Designing a minibinder for an archaeal thiamine pyrophosphate enzyme domain

The target is an archaeal protein annotated as containing the cofactor-binding domain of a thiamine pyrophosphate enzyme. The binder is a 65-residue miniprotein with four strands and a helix.

Target sequence: MAIKDFPIEEYVLPGNAACPGCPSTMGLRTVLKALGKKTILTICYNNQIYSNTGIQRSGATPYAAWTTTTVKGKKEFRKDIGEIIIAHHVPYAATACVSYPEDLYNKVKKTMGIRGPKYIEILAPCPPGWRFSMDKTVEMGKLAVETGAWILYEYENGKLSFNGISKSIAEGKYKPKPVEDWLKLQGRFSHLFKPEKDIVRINAIKDHIRDTWEHYKKLASL

Starting binder: GLHLVGLYVYEDVLVMVWNKGKDRLLVIVYFFKDGKEVEEYTKNVESDEDMEKVRRRIREYLESQ

Folding the sequences together gives this model.
């Protein structure tokens, strides 16, 4: 018995949104017009790797992360598909995380009442791809948000706003946890800590996170 | 490894389906009321009967609303 036996109205479909072959096609699905019944919703399951033939880098793979094609660590920062989508002025775009199911649920439900193209990018930690123990999947997603490495936001009617802990971070009410807490749990970053801490690349990650937050705060203030 | 293979929203329910490999699934059901999570139900699914238990639990919740 398969999961396809659940109710007919499915607004979120499974897919490899961390596009394995081409970053320019990653997370951007062909907009399908509903036959007068459904809204157009694109879902990006962002697991930050190319998983079809192994653990290869993708446009979503973070800077300095190990993959089979970046054995010394990725040299580029991740591609931000959400920013690209927002530049096209869609009626709704959001980020979400599997570790924050209430936030994710409410974002999906909101799209049911919005006409036009919509986009949700969902962070889904990948134990084999990120090289961490399977029992830490929820913690991994929570740390991504609590450190500010993953930003929870909505872009609706031309306005960007932050959600949950990300809102508290943006308002100065929550001090982000050190990003090292998130990096250390992932084998794909072990080379940043052993045999010695790679302070240069760790600081580059921190600087990128700060710059990304400054960017989204500016968008939210418009 | 553990991969998200399904995400479903229906009425006041969110279902996440994770593939554990070898025809094994981990199904997590989140139940909501007025947009707030009120309950979770987790089931290791290795058979049609296991999945039917998941569907029955969801049906029971929705009918109790």
């Amino acid at each position: 018995m398969a999961i396809k036996d659940f109710p007919i109205e499915e607004y979120v479909l499974p897919g490899n949104a961390a596009c394995p072959g081409c970053p320019s096609t990653m997370g951007l699905r062909t907009v399908l017009k509903a036959l007068g019944k459904k809204t157009i919703l694109t879902i990006c399951y962002n697991n930050q790797i190319y998983s079809n033939t192994g653990i290869q880098r993708s446009g979503a793979t973070p800077y300095a992360a190990w993959t089979t094609t970046t054995v010394k660590g990725k040299k580029e920062f991740r591609k931000d598909i959400g920013e690209i989508i927002i530049a096209h002025h869609v009626p709704y775009a959001a980020t979400a995380c599997v570790s924050y199911p209430e936030d994710l649920y409410n974002k999906v439900k909101k799209t049911m009442g919005i006409r036009g193209p919509k986009y949700i990018e969902i962070l889904a930690p990948c134990p084999p791809g990120w090289r961490f123990s399977m029992d830490k999947t929820v913690e991994m997603g929570k740390l991504a948000v609590e450190t500010g490495a993953w930003i929870l936001y909505e872009y609706e009617n031309g306005k960007l706003s932050f959600n949950g802990i990300s809102k508290s971070i943006a308002e100065g009410k929550y001090k982000p946890k050190p990003v090292e807490d998130w990096l250390k749990l992932q084998g794909r970053f072990s080379h940043l800590f052993k045999p010695e801490k790679d302070i240069v690349r760790i600081n580059a990650i921190k600087d990128h996170i700060r710059d990304t937050w400054e960017h989204y705060k500016k968008l939210a203030s418009l | 490894g553990l991969h998200l293979v399904g995400l479903y929203v229906y009425e006041d329910v969110l279902v996440m389906v994770w593939n554990k490999g070898k025809d094994r699934l981990l199904v997590i059901v989140y139940f909501f009321k007025d947009g707030k999570e009120v309950e979770e139900y987790t089931k290791n699914v290795e058979s049609d009967e296991d999945m039917e238990k998941v569907r029955r639990r969801i049906r029971e919740y929705l009918e109790s609303q």

The site includes the target's helix from P101 to M112, nearby Y45 and V98, and the N-terminal stretch around I3 and F6. The binder's strands lie against the helix and its neighbors, while its own helix meets the N-terminal stretch. Every structure and binding effect here is computed, so each is a plausible estimate that no experiment has checked.

Each mutant carries one or more substitutions in the binder and is compared with the working design, the best one up to that point.

1. What does G1->Q do at the binder's N-terminus? It is predicted to leave binding about the same. Glycine only grazes target P128 and glutamine rests against it, but binder Y8 loses touch with target I3. The working design keeps glycine.

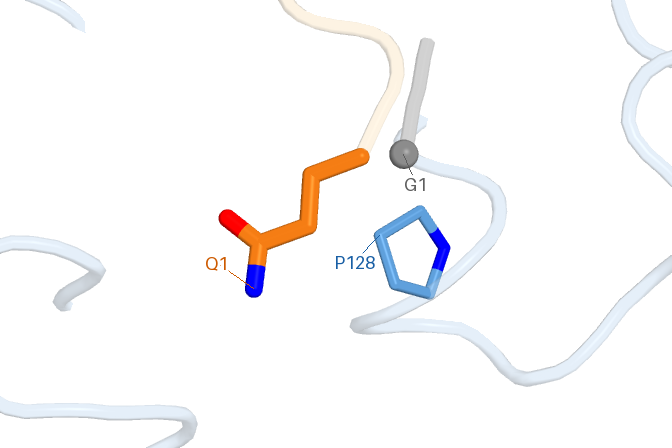
G1->Q beside target P128, with the old side chain gray, the new one orange and target residues blue. Each close-up shows one of several predicted models, with close polar atoms joined by dashes; only those that persist from model to model count as bonds in the text.

2. How do H3->F, Y8->L and Y30->T fare together? They are predicted to weaken binding greatly and are discarded. The binder sits differently: F3 reaches target V98, and L8 trades target I3 for F6 and Y11. In the third strand, Y30 lay against target P101, whereas threonine only brushes target Y105 and K109. Losing that ring may matter, though the three effects cannot be separated.

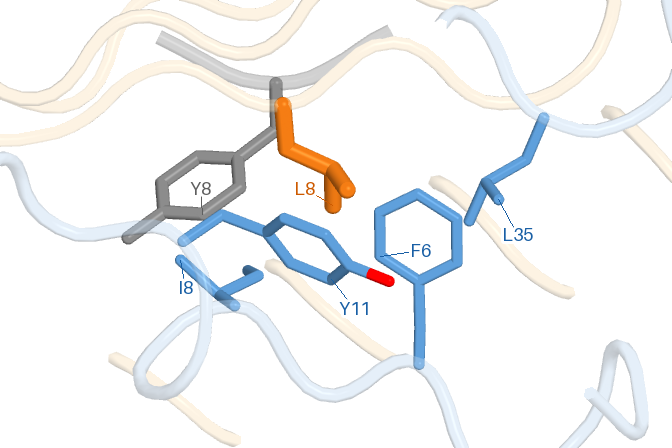
Y8->L with target F6, I8, Y11 and L35, the old binder laid onto the new pose.

3. What comes of L2->E, E11->K and R55->K? The set is predicted to strengthen binding and enters the working design. In the opening loop, E2 keeps leucine's contact with target M134 but loses P127. K11 retains the backbone hydrogen bonds to target Y105 and K109. In the helix, K55 gives up arginine's salt bridge to target D5 and its contact with F6, while binder W18 gains target M134. These contacts do not clearly explain the gain, and no single substitution can claim it.

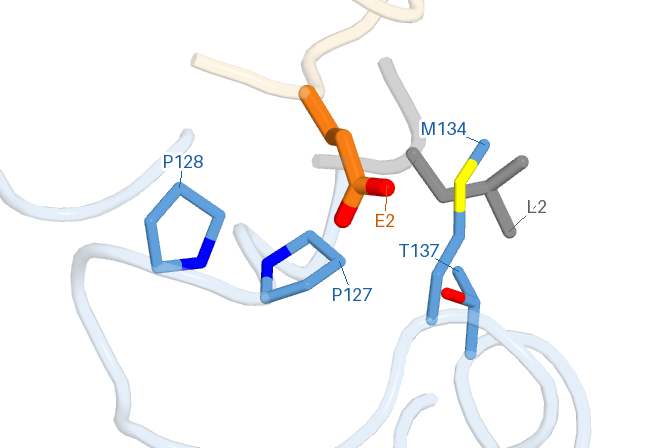
L2->E with target P127, P128, M134 and T137.

4. Does V5->I matter in the first strand? Binding is expected to hold steady, so valine stays. Valine skims target P20 and Y45, and isoleucine skims only Y45, so the extra carbon seems to find nothing to fill.

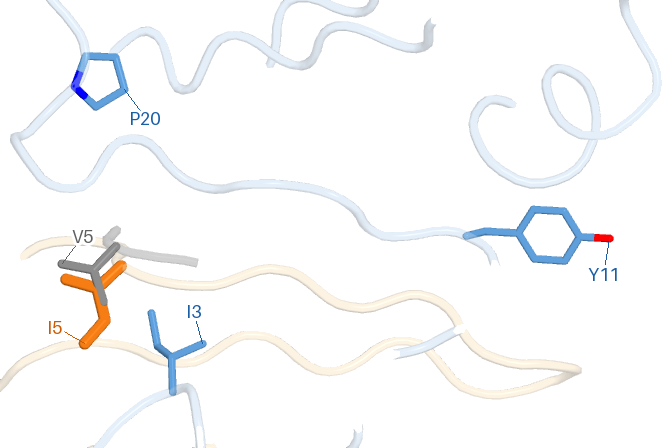
V5->I with target I3, Y11 and P20.

5. What follows from L7->E, L14->S and R59->T? Predicted binding weakens sharply, and the mutant is dropped. It cannot be placed reliably on the target. In the working design, L7 lies against target Y45 and L104, L14 against P101, L104 and Y105, and R59 against I3. Putting charged and polar groups into the leucines' hydrophobic patch is a likely cause.

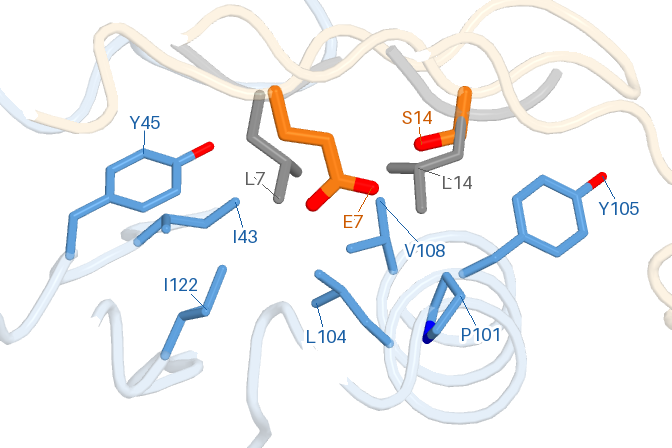
L7->E and L14->S with target Y45, P101, L104, Y105 and neighboring residues.

6. What about V17->I, F32->L and K36->E? These are predicted to weaken binding severely, leaving no dependable binding arrangement, and are not kept. V17 has no lasting target contact, but F32 covers target E102 and Y105, and K36 lies just within reach of E102. Leucine removes the aromatic face, and glutamate could repel that target acid.

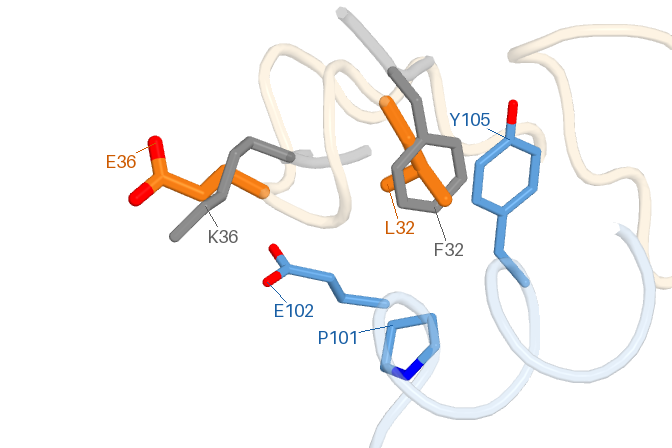
F32->L and K36->E with target P101, E102 and Y105, the mutant laid onto the earlier design's pose.

7. And if L7->M accompanies F32->L and K36->E? Again, much weaker binding is predicted, and the mutant is set aside with its placement uncertain. Methionine could in principle replace leucine against target Y45 and L104. The two substitutions shared with the previous mutant are the natural suspects, so this says little about methionine itself.

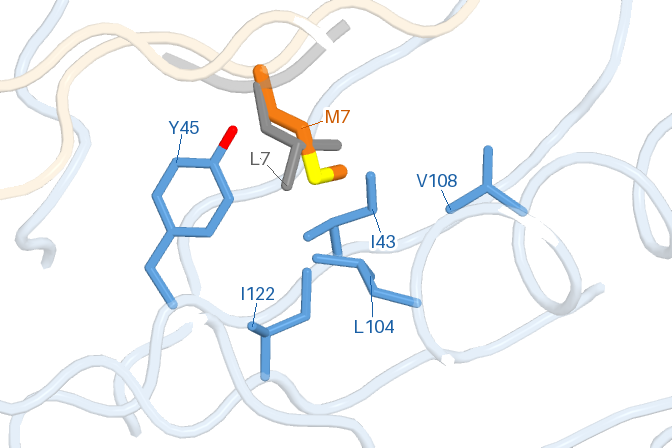
L7->M with target I43, Y45, L104, V108 and I122, the mutant laid onto the earlier design's pose.

8. What does L14->F do in the second strand? On its own it is predicted to weaken binding greatly, so leucine remains. Phenylalanine keeps target L104 and Y105 but loses P101, and the binder shifts. Binder L7 loses target L104 and its backbone hydrogen bond to Y45, and binder L4 loses target A124. Binder M16 and L62 pick up target P101 and F6, respectively, without making up the loss. The ring is probably too bulky for a space that fits leucine.

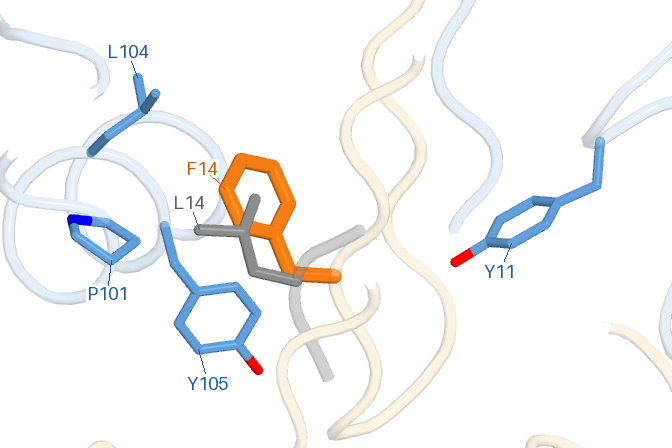
L14->F with target Y11, P101, L104 and Y105.

9. How does the binder respond to E2->D, Y30->M and F32->R? A steep fall in binding is predicted, and none is retained. No trustworthy complex emerges. E2 had touched target M134, Y30 target P101, and F32 target E102 and Y105. Arginine might seem a partner for E102, but removing both rings plausibly costs more than a charge pair could supply.

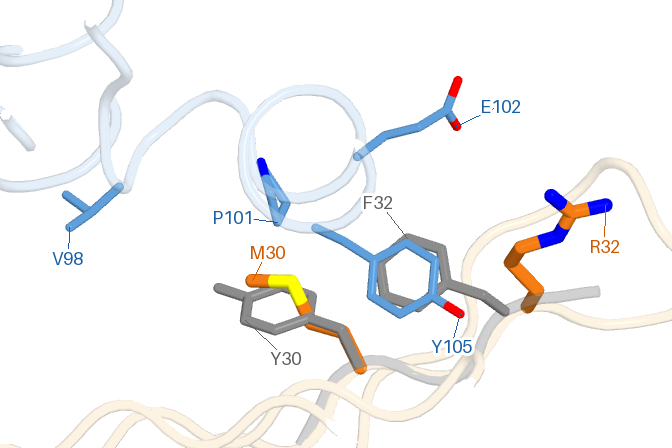
F32->R and Y30->M with target V98, P101, E102 and Y105, the mutant laid onto the earlier design's pose.

10. What does G1->Q do in the current working design? Predicted binding is again essentially unchanged, and glycine stays. The binder shifts, and glutamine makes only glancing contact with target S51 and P128, little more than glycine's brush with P128.

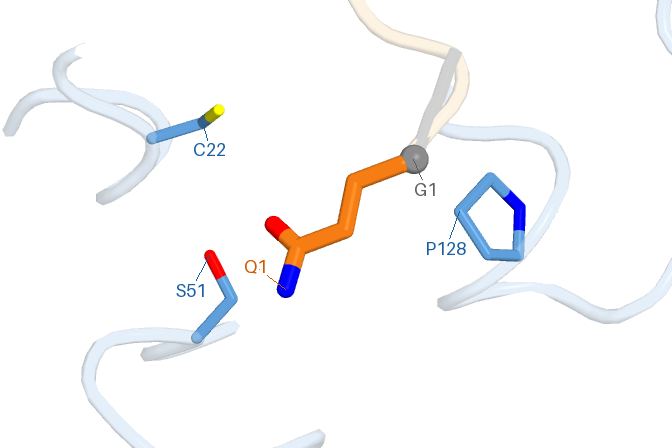
G1->Q with target C22, S51 and P128.

11. What is the effect of F32->I alone? It is predicted to weaken binding, so phenylalanine is kept. Isoleucine still meets target Y105 but no longer E102, despite new contacts from binder K36, M51 and K55 to target E102, M1 and F6, respectively. A flat ring appears to cover this part of the target helix better than a short, branched side chain.

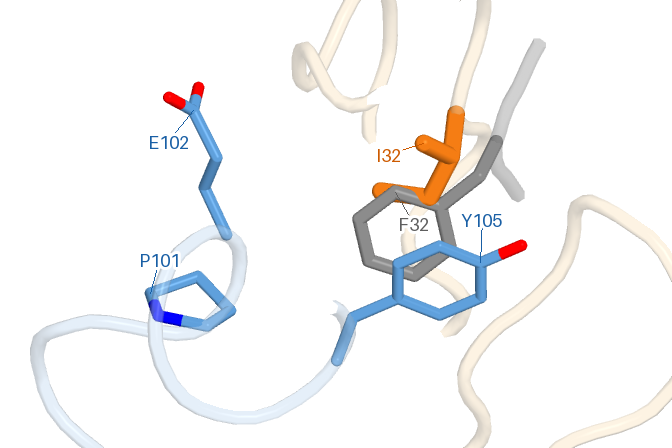
F32->I with target P101, E102 and Y105.

12. How does E37->Q play out in the fourth strand? This substitution is predicted to strengthen binding and joins the working design. Both residues make the same backbone hydrogen bond with target E102, so the contacts show no reason for the gain. A reasonable inference is that the neutral amide relieves repulsion between neighboring acids.

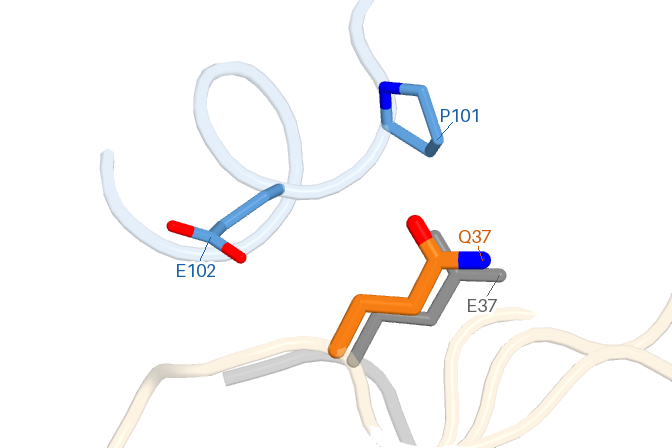
E37->Q with target P101 and E102.

13. What happens with K20->E, K55->L and L62->R? Together they are predicted to weaken binding and are left behind. Position 20 touches target M134 with either charge, position 55 moves from target I3 to F6, and position 62 has no stable contact either way. Binder D12 loses its hydrogen bond to target Y105, which may contribute, but the responsible substitution is unclear.

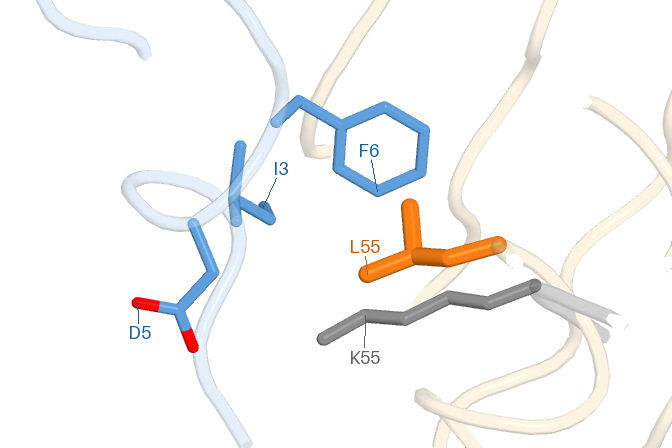
K55->L with target I3, D5 and F6.

14. What does I28->W do in the third strand? Tryptophan is predicted to strengthen binding and is carried forward. Isoleucine makes no consistent target contact, whereas the large indole reaches target V98, T137 and V138. Binder L14 and M16 also gain contact with target L104. The ring seems to fill unused, largely nonpolar space.

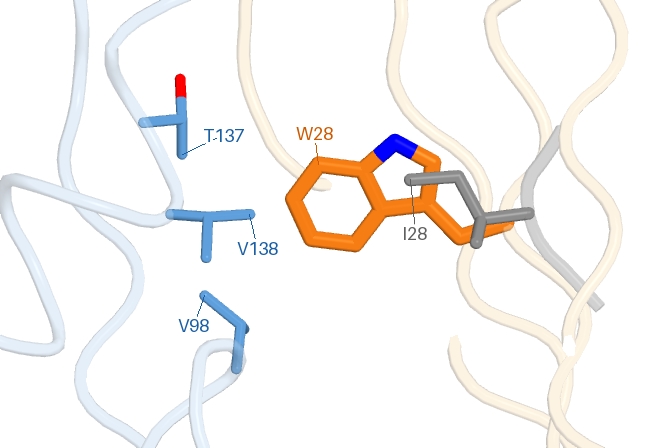
I28->W with target V98, T137 and V138.

15. Where do Y8->W, M16->I and K55->R lead? Little change in binding is expected, and the working design stands. W8 adds target V12 to the I3 contact, while I16 keeps target V98 but loses L104. Lysine 55 was barely near the target, but arginine hydrogen-bonds to the backbone of target D5 and meets P7. Binder V15 and V27 gain target F6, and binder Y10 loses target P7. Gains and losses may cancel.

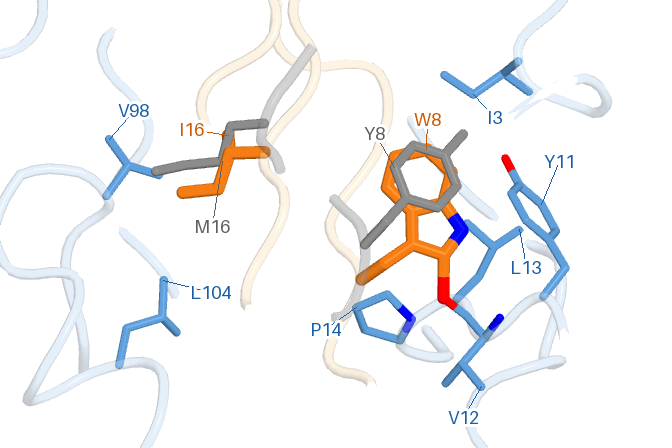
Y8->W and M16->I with target I3, V12, V98, L104 and neighboring residues.

16. What results from D23->H, Y30->W and F32->M? The combination is predicted to weaken binding substantially and is not adopted. Position 23 stays clear of the target, W30 still meets target P101, and M32 keeps phenylalanine's contacts with target P101, E102 and Y105. Binder W28 loses target V98, perhaps crowded by the second tryptophan, but the contacts hardly explain so large a drop.

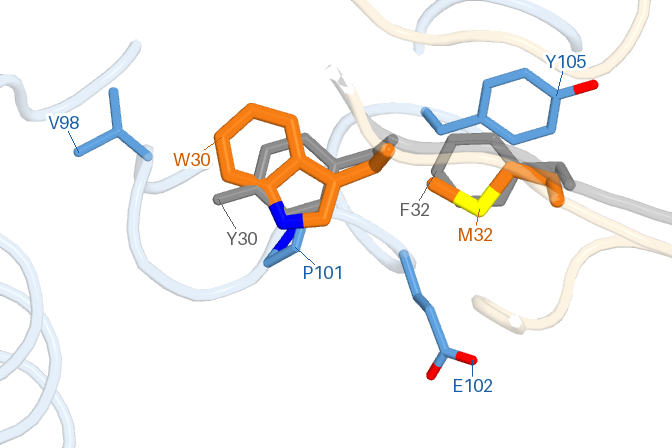
F32->M and Y30->W with target V98, P101, E102 and Y105.

17. What of L14->D, Y30->T and E46->R? Far weaker binding is predicted, with no credible fit to the target, and the mutant is discarded. E46 lies in a loop without lasting target contact. Aspartate would put a charge where L14 meets target P101, L104 and Y105, and threonine removes the ring beside P101. Either could account for the loss.

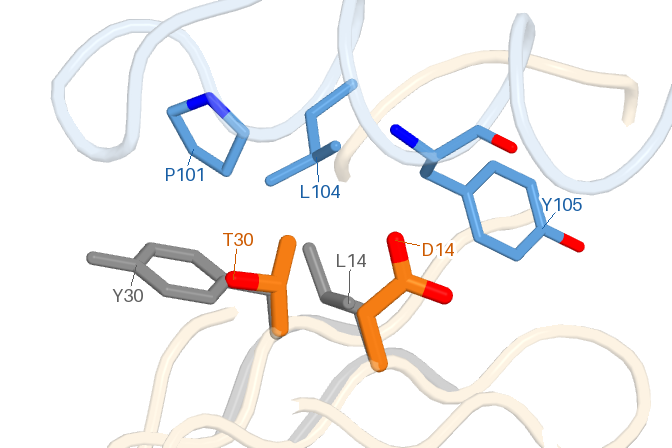
L14->D and Y30->T with target P101, L104 and Y105, the mutant laid onto the earlier design's pose.

18. Does D23->E make a difference? It is predicted to have no appreciable effect on binding, and aspartate stays. Neither acid makes steady contact with the target from this loop.

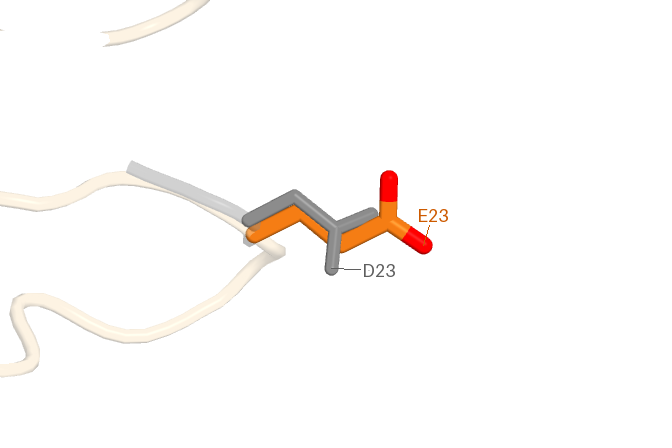
D23->E, with no target residue close enough to be drawn.

The best design is mutant 14, which carries L2->E, E11->K, I28->W, E37->Q and R55->K. Its interface is modelled with confidence, and it is predicted to bind much more strongly than the starting binder.

Final binder: GEHLVGLYVYKDVLVMVWNKGKDRLLVWVYFFKDGKQVEEYTKNVESDEDMEKVKRRIREYLESQ

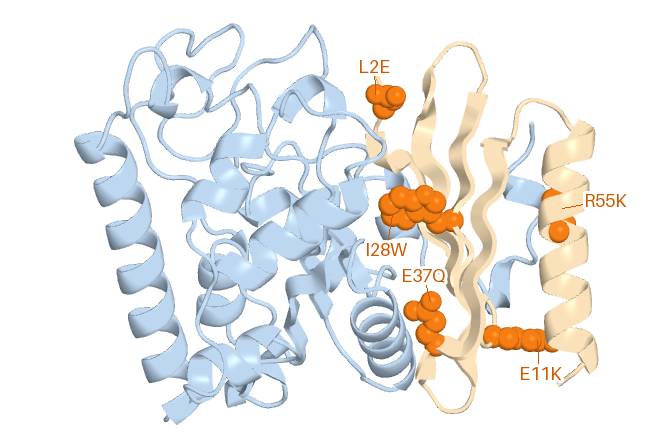
The final complex, with the target pale blue, the binder pale orange and side chains that differ from the start as orange spheres.

For this target, the predictions favor a closely fitted hydrophobic core. Binder L7, V9, L14 and M16 cover the surface formed by target Y45, V98, P101, L104, Y105 and V108. Leucine is the preferred size at position 14, and tryptophan at 28 extends the interface to target T137 and V138. Phenylalanine suits position 32, against target P101, E102 and Y105. Tyrosine is the safest choice at 30, although it was never changed alone.

Around this core, the predictions favor neutral glutamine at binder position 37 and are consistent with keeping lysine at 36, both beside target E102. The model also retains backbone hydrogen bonds from binder positions 7, 11 and 35, and a hydrogen bond from binder D12 to target Y105. They argue against extra bulk at 14, loss of the ring at 32 and, less directly, polar groups at 7 or 14 and added negative charge near target E102. The substitutions tried alone at binder positions 1, 5 and 23 offer no predicted gain.